Designing a minibinder against an AraC family transcriptional regulator

Our starting design is a 76-residue minibinder that lays its second helix against an AraC family transcriptional regulator from Pseudomonadota, or possibly one domain of it. Every structure and binding effect here is inferred by computation, not observed.

Target sequence: MRLLLDEVMLVPSLPLHLPRPADASLRQICDTIAGAPDTALTLADWGARLSLDPKTIQRRFARETGMTFGQWRQQARLLAALEKLAAGSKVVDVALDLGYDSPSAFATMFRRQFGVPPSAFFR

Starting design: GIQDIVNNFESKVKDTISKLKAIDKELKKVVKDIKAGIGTRKEQLQALVQVAVKLIRTLNGASANTLDFVLALKAQ

Predicted starting complex, target first:
Amino acid sequence: MRLLLDEVMLVPSLPLHLPRPADASLRQICDTIAGAPDTALTLADWGARLSLDPKTIQRRFARETGMTFGQWRQQARLLAALEKLAAGSKVVDVALDLGYDSPSAFATMFRRQFGVPPSAFFR
Amino acid sequence: GIQDIVNNFESKVKDTISKLKAIDKELKKVVKDIKAGIGTRKEQLQALVQVAVKLIRTLNGASANTLDFVLALKAQ
């Protein structure tokens, strides 16, 4: 296999790193998520929109960014969450604004990334 | 051509440097305010996180710009 491209490691990125893919279709996905982090579009939805097999999207995403579609979206949402919380937004409002099913789901994800729940992040 | 690709990347690099300088200046002000006891602990942490978010976004942008530059060169 091509030594450079296929050996693009799934290297652990810096916290909240958002690598931009080279593929134009994948960039459309990333740009949409970055502009509207609350988007609920799944890989299947993107597959339908771009006329691509969702497994192909996931494989290309991993190759070009080092992370899955879901991981990339979570990073984008976490960065937006930090920005909103630092601007003084309430946790419940941040969770809703970013498309989480509940404040509890948001808190679980946030705690996994930062080691503390969002309610305690600025204490 | 190649000259246009290089000129565009140079412009992006200058923009990134300008943003990093602005972030450094903002961080120094936040640190100065903290040392002076200005603001609550929550407000101080919020200000630091705002600087951190700006830095992260600037670095993500610089990474994307570098990829675009390499791809443009490959297209030649």

At one end of the interface, the binder's Leu45, Gln46 and Val49 gather around the target's Phe122. In the middle, binder Val53, Ile56 and Arg57 cover target Leu79, and Arg57 pairs with Glu83. Further along, binder Asn60 hydrogen-bonds to the target's Leu16–Leu18 loop, and binder Asp68 pairs with Arg20 and Arg27. All mutations are in the binder, and each variant is built on and compared with the current lead, initially this design.

1. Q: The claim is that Lys42→Thr with Leu71→Glu makes a better binder. Agree or disagree? A: Agree, it is predicted to bind better, and becomes the current lead. Lys42 only grazes the target's Phe122, whereas threonine hydrogen-bonds to its backbone. Glu71 keeps leucine's contact with target Ala22, and its charge may suit the nearby arginines. Either mutation could be responsible.

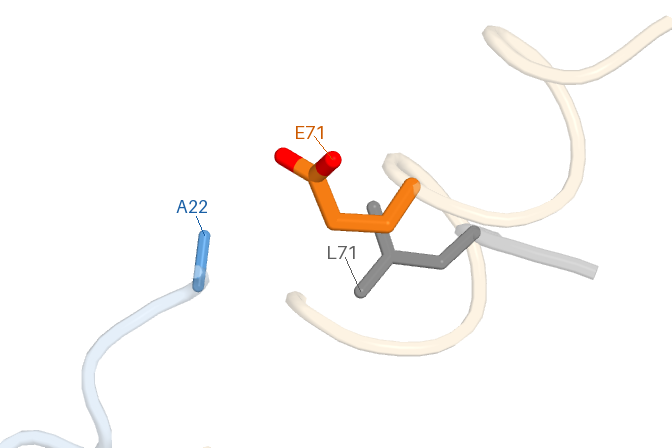
Leu71→Glu beside target Ala22, with the old side chain gray, the new one orange and target residues blue. Throughout, dashed lines are the polar contacts of just the one model drawn; a bond that most other predictions lack is treated as absent in the text.

2. Q: Would ordering Arg57→Ile with Leu59→Phe give us a better binder? A: No, a far worse one by prediction, and the model cannot place it reliably. Isoleucine cannot reproduce arginine's salt bridge to target Glu83. Leu59 has no stable target contact in the current lead, but a bulky ring there may add to the trouble.

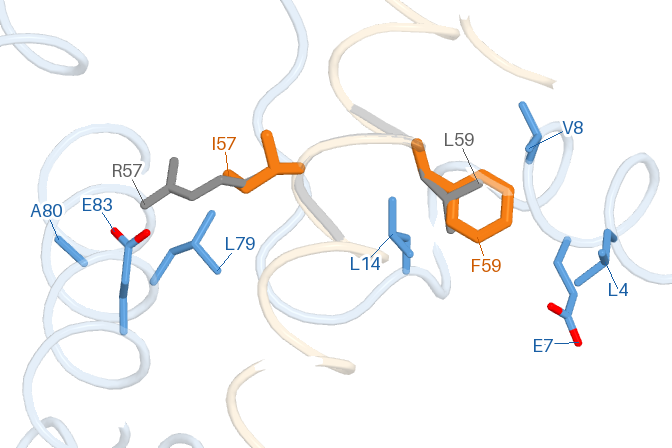
Arg57→Ile and Leu59→Phe overlaid on the earlier pose, near target Val8, Leu14, Leu79 and Glu83.

3. Q: What affinity change is expected from Leu45→Ile, Val53→Leu and Arg57→Phe together? A: A large predicted decrease, with no dependable pose. Leu45 rests on target Phe122, and Val53 on Leu79, Leu82 and Glu83. Their replacements stay hydrophobic but change shape, while phenylalanine removes the charge facing Glu83. We cannot separate these effects.

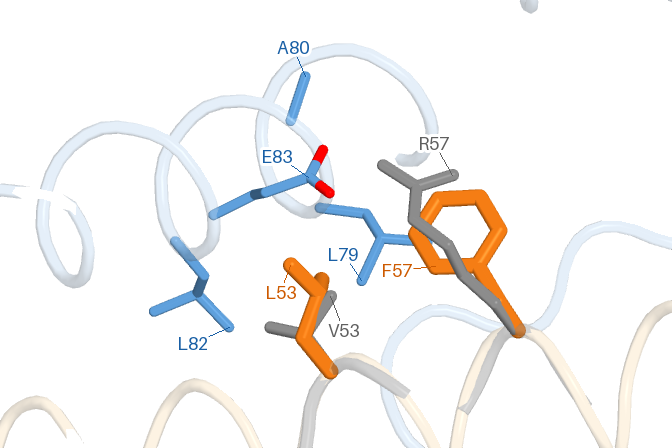
Arg57→Phe and Val53→Leu overlaid on the earlier pose, beside target Leu79, Leu82 and Glu83.

4. Q: Could Arg57→Tyr with Asp68→Tyr weaken the interaction? A: Yes, the model has it weakening greatly. Tyr57 still lies against target Leu79, but offers Glu83 a hydrogen bond in place of a salt bridge. Tyr68 gives up aspartate's pairing with target Arg20 and finds no lasting partner. Binder Asn60 also loses its bond to Leu16. Neutral rings seem poor substitutes for these charges.

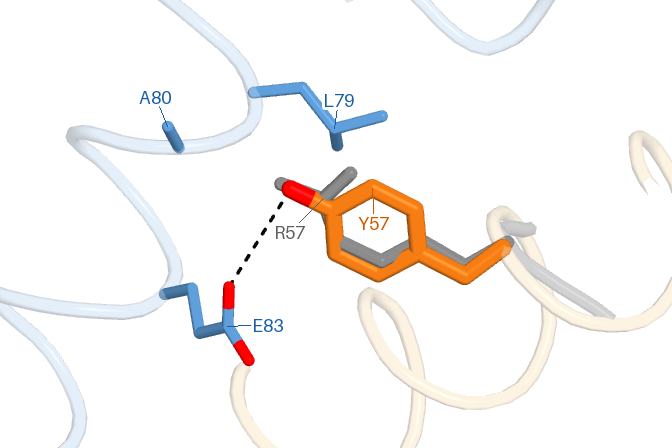
Arg57→Tyr near target Leu79, Ala80 and Glu83, with the earlier binder overlaid on the new pose.

5. Q: Can you tell me whether Gln46→His with Arg57→Glu improves affinity? A: No, predicted affinity drops sharply, and the binder's placement is uncertain. Glutamate would confront target Glu83 with a like charge. Histidine may also fit less well than flexible glutamine against the target's Ala86 and Phe122.

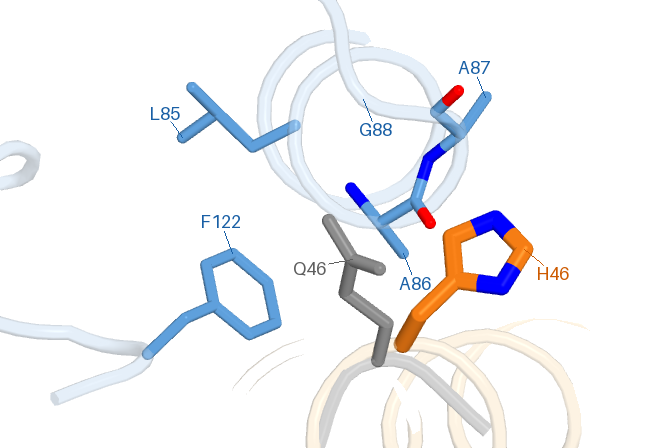
Gln46→His overlaid on the earlier pose, near target Leu85, Ala86 and Phe122.

6. Q: After Leu67→Val, does the binder hold the target more or less avidly? A: More avidly, the prediction suggests, so this becomes the current lead. Leucine touches the target's Pro21 and Ala22, while valine settles against Arg20, as binder Asp68 now does too. The shorter side chain probably lets this end of the helix nestle against the arginine.

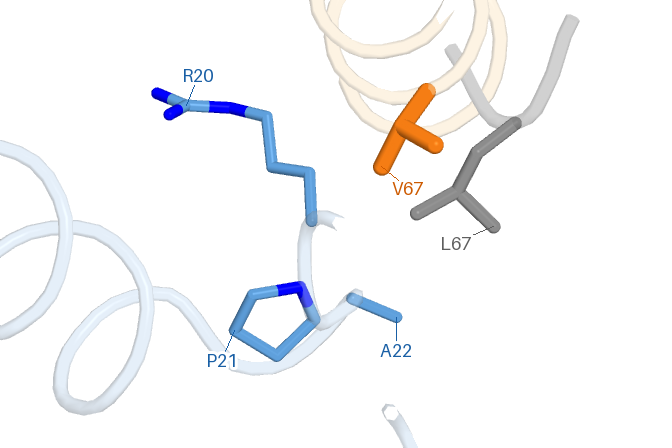
Leu67→Val beside target Arg20, Pro21 and Ala22.

7. Q: Suppose Ala36→Asn with Glu71→Leu is claimed to be a better binder. Do you agree? A: Disagree; it is predicted to bind far worse. Position 36, in the first helix, stays clear of the target. Leu71 keeps contact with target Ala22 but loses glutamate's contact with Arg27. The binder shifts, parting its Asp68 from Arg27 and its Val67 from Arg20. This suggests that the acid at 71 helps, though Asn36 may share the blame.

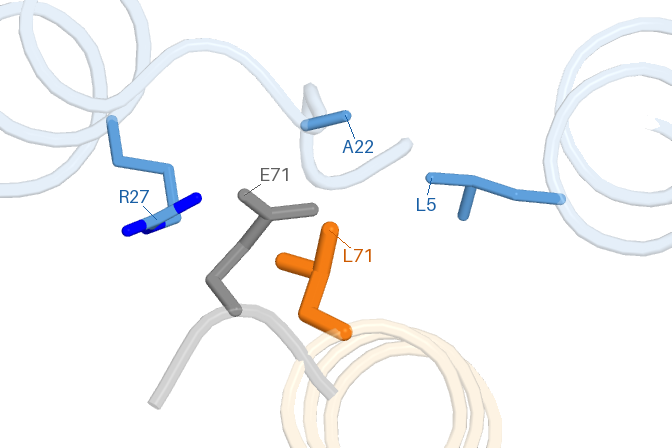
Glu71→Leu near target Ala22 and Arg27.

8. Q: Would we get a better binder by ordering Leu45→Asn with Leu48→Arg? A: Yes, a better one in the model, and both mutations are kept. Asn45 retains leucine's packing against target Phe122 and adds hydrogen bonds to the backbone of Phe122 and Arg123, while binder Thr42 loses its own bond there. Arg48 leaves target Leu5 and only brushes Glu7 and Val8. The amide looks the likelier contributor, but the mutations come together.

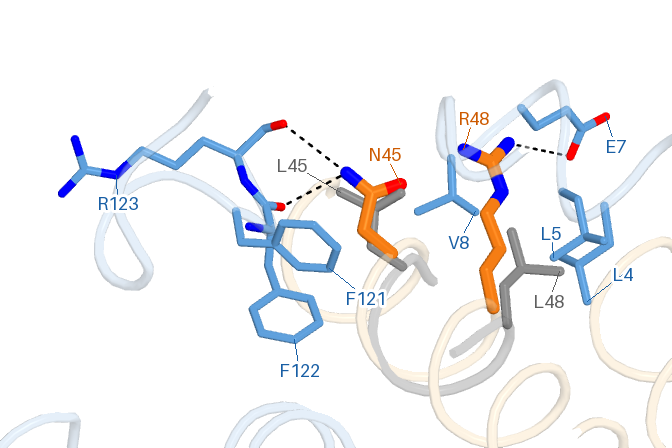
Leu45→Asn and Leu48→Arg near target Leu5, Glu7, Val8, Phe122 and Arg123.

9. Q: What is the expected affinity change for Asn45→Gly? A: A steep computed decrease. Glycine has no side chain to pack or bond with the target's Phe122 and Arg123, and it may loosen the helix. The binder moves, with its Gln46 leaving Ala86 and its Val53 leaving Leu79. New contacts from the first helix apparently fail to compensate.

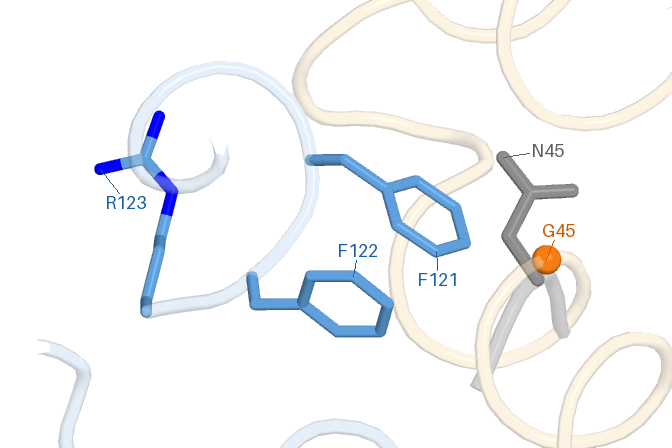
Asn45→Gly beside target Phe121, Phe122 and Arg123.

10. Q: Could Leu59→His weaken the interaction? A: Yes, it is predicted to weaken it greatly. In the current lead, Leu59 touches target Met1; histidine holds no consistent contact. The pose changes, and even distant binder Asn45 loses its bond to Phe122. That seems a lot for so modest a contact, so leucine may also support the binder's own fold.

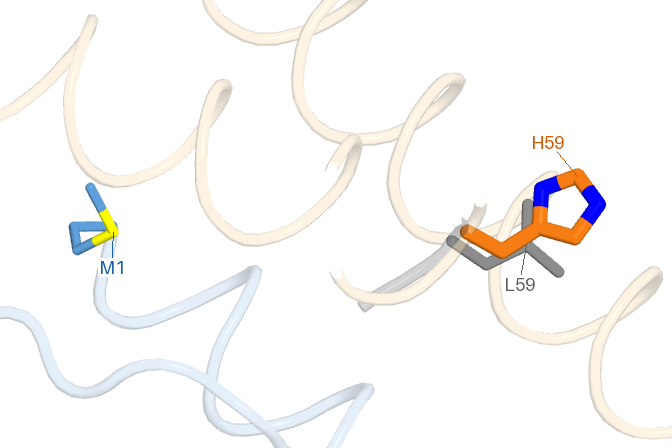
Leu59→His near target Met1.

11. Q: Would you tell me whether Asn45→Asp with Leu59→Ile improves affinity? A: No, modelled affinity falls a long way, and no trustworthy pose emerges. Aspartate resembles asparagine in shape but cannot donate hydrogen bonds to backbone carbonyls at the target's Phe122 and Arg123. Isoleucine branches closer to the backbone than the leucine touching target Met1, which could also disturb packing.

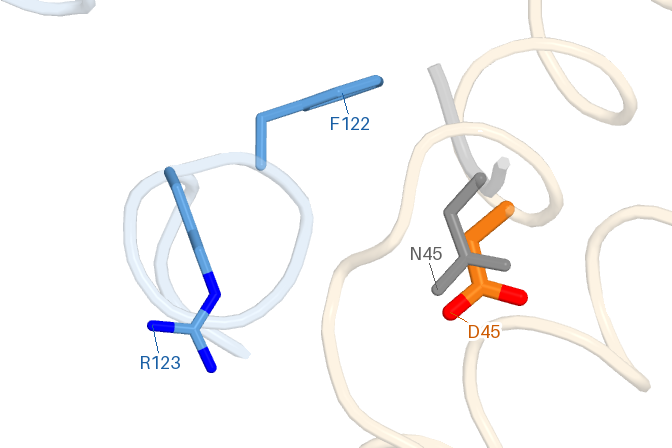
Asn45→Asp beside target Phe122 and Arg123.

12. Q: After Asn45→Asp, Asn60→Val and Glu71→Met, is binding more or less avid? A: Much less avid, by prediction, with no convincing placement. Valine's side chain cannot make Asn60's hydrogen bonds to the backbone of target Leu16 and Leu18. Aspartate again removes the donor at 45, and methionine removes the charge beside target Arg27. Any of these might be enough.

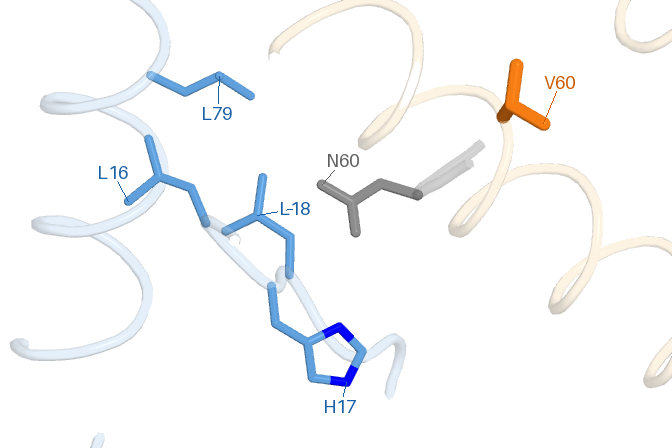
Asn60→Val overlaid on the earlier pose, beside target Leu16, His17 and Leu18.

13. Q: The claim is that Val49→Ala, Gln50→Arg and Ser63→Glu together make a better binder. Agree or disagree? A: Agree, predicted binding improves, and this becomes the current lead. Ala49 keeps target Phe122 but releases Ala86 and Phe121, while Arg50 preserves glutamine's backbone bond to Ala86. Where serine has no regular partner, Glu63 hydrogen-bonds to target His17 and the Arg20 backbone. Binder Ala52, Leu55 and Leu59 also gain contacts with Leu4, Val8 and Leu14, respectively. Longer reach at 63 and less bulk at 49 may both help.

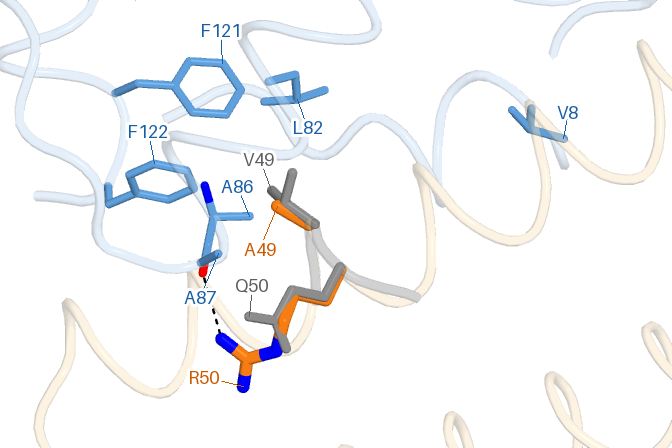
Val49→Ala and Gln50→Arg near target Ala86, Phe121 and Phe122.

14. Q: Would ordering Arg57→Met with Glu63→Tyr give us a better binder? A: No, a much worse one is predicted, and its pose is unresolved. Methionine could cover target Leu79 but cannot pair with Glu83, and tyrosine may be too bulky for glutamate's place beside His17.

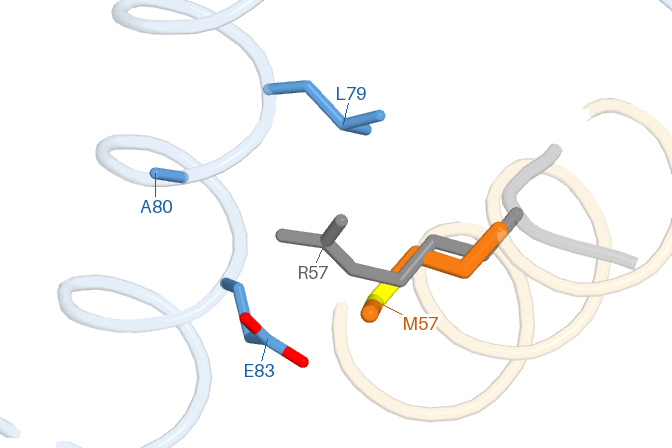
Arg57→Met overlaid on the earlier pose, beside target Leu79, Ala80 and Glu83.

15. Q: What affinity change should we expect from Arg48→His? A: None to speak of in the prediction, so Arg48 stays. Arginine now rests on target Leu3, while histidine only skims Leu3 and Leu4, and binder Thr42 regains its bond to Phe122. Position 48 appears to bear little of the load.

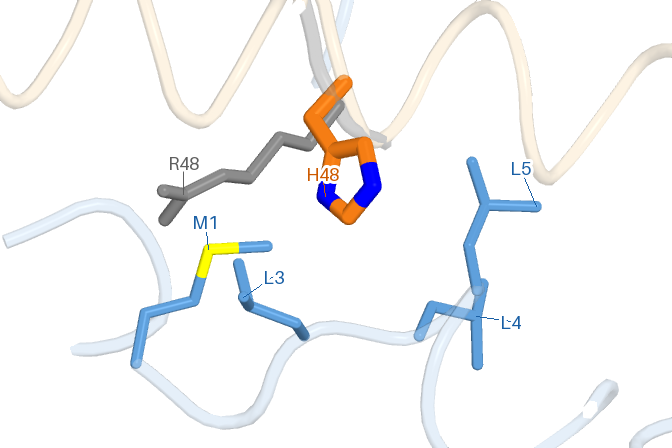
Arg48→His near target Met1, Leu3, Leu4 and Leu5.

16. Q: Could Arg57→Lys weaken the interaction? A: Unlikely; predicted binding stays similar, and the current lead stands. Like arginine, lysine lies against target Leu79 and forms a salt bridge with Glu83. Despite small contact changes elsewhere, a long chain with a positive tip seems sufficient.

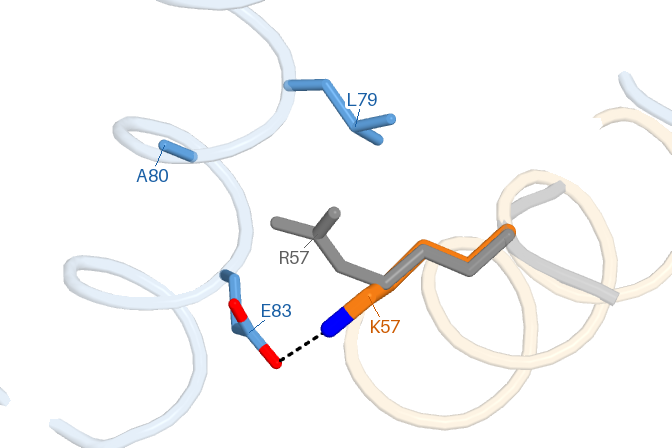
Arg57→Lys beside target Leu79, Ala80 and Glu83.

The best design overall is variant 13, carrying Lys42→Thr, Leu45→Asn, Leu48→Arg, Val49→Ala, Gln50→Arg, Ser63→Glu, Leu67→Val and Leu71→Glu. It is predicted to bind far better than the starting design, with a confidently modelled interface.

Final design: GIQDIVNNFESKVKDTISKLKAIDKELKKVVKDIKAGIGTRTEQNQARARVAVKLIRTLNGAEANTVDFVEALKAQ

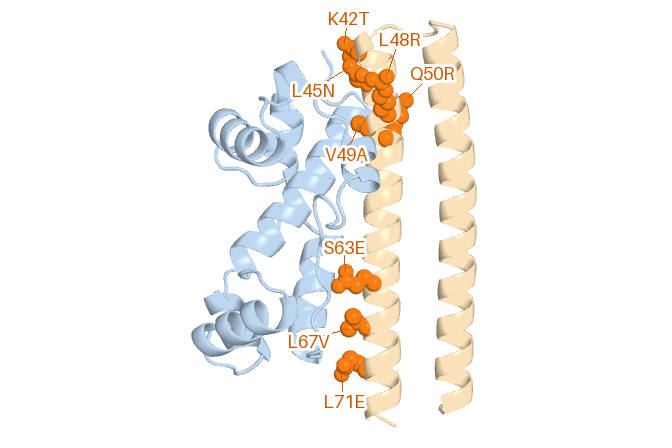
The whole final complex, with the target pale blue, the binder pale orange and side chains that differ from the start as orange spheres.

So what does this target want? The predictions favor a helix with a hydrophobic middle and well-placed polar groups along its length. Binder Val53 and Ile56 cover target Leu79, while Ala52, Leu55 and Leu59 meet the target's amino-terminal stretch. Binder position 57 suits arginine or lysine, to pair with Glu83. Asparagines at binder positions 45 and 60 bond to target backbone at Phe122–Arg123 and Leu16–Leu18, and Glu63 reaches His17. Near the target's Arg20 and Arg27, the favored binder residues are a compact Val67 and acidic Asp68 and Glu71. Position 48 accepts arginine or histidine.

The clearest things to avoid in the binder are glycine at 45 and histidine at 59, each predicted to be very costly alone. The predictions also disfavor a neutral or acidic residue at 57, aspartate at 45, and giving up the polar side chains at 60, 63, 68 or 71, though those changes appear only alongside other mutations.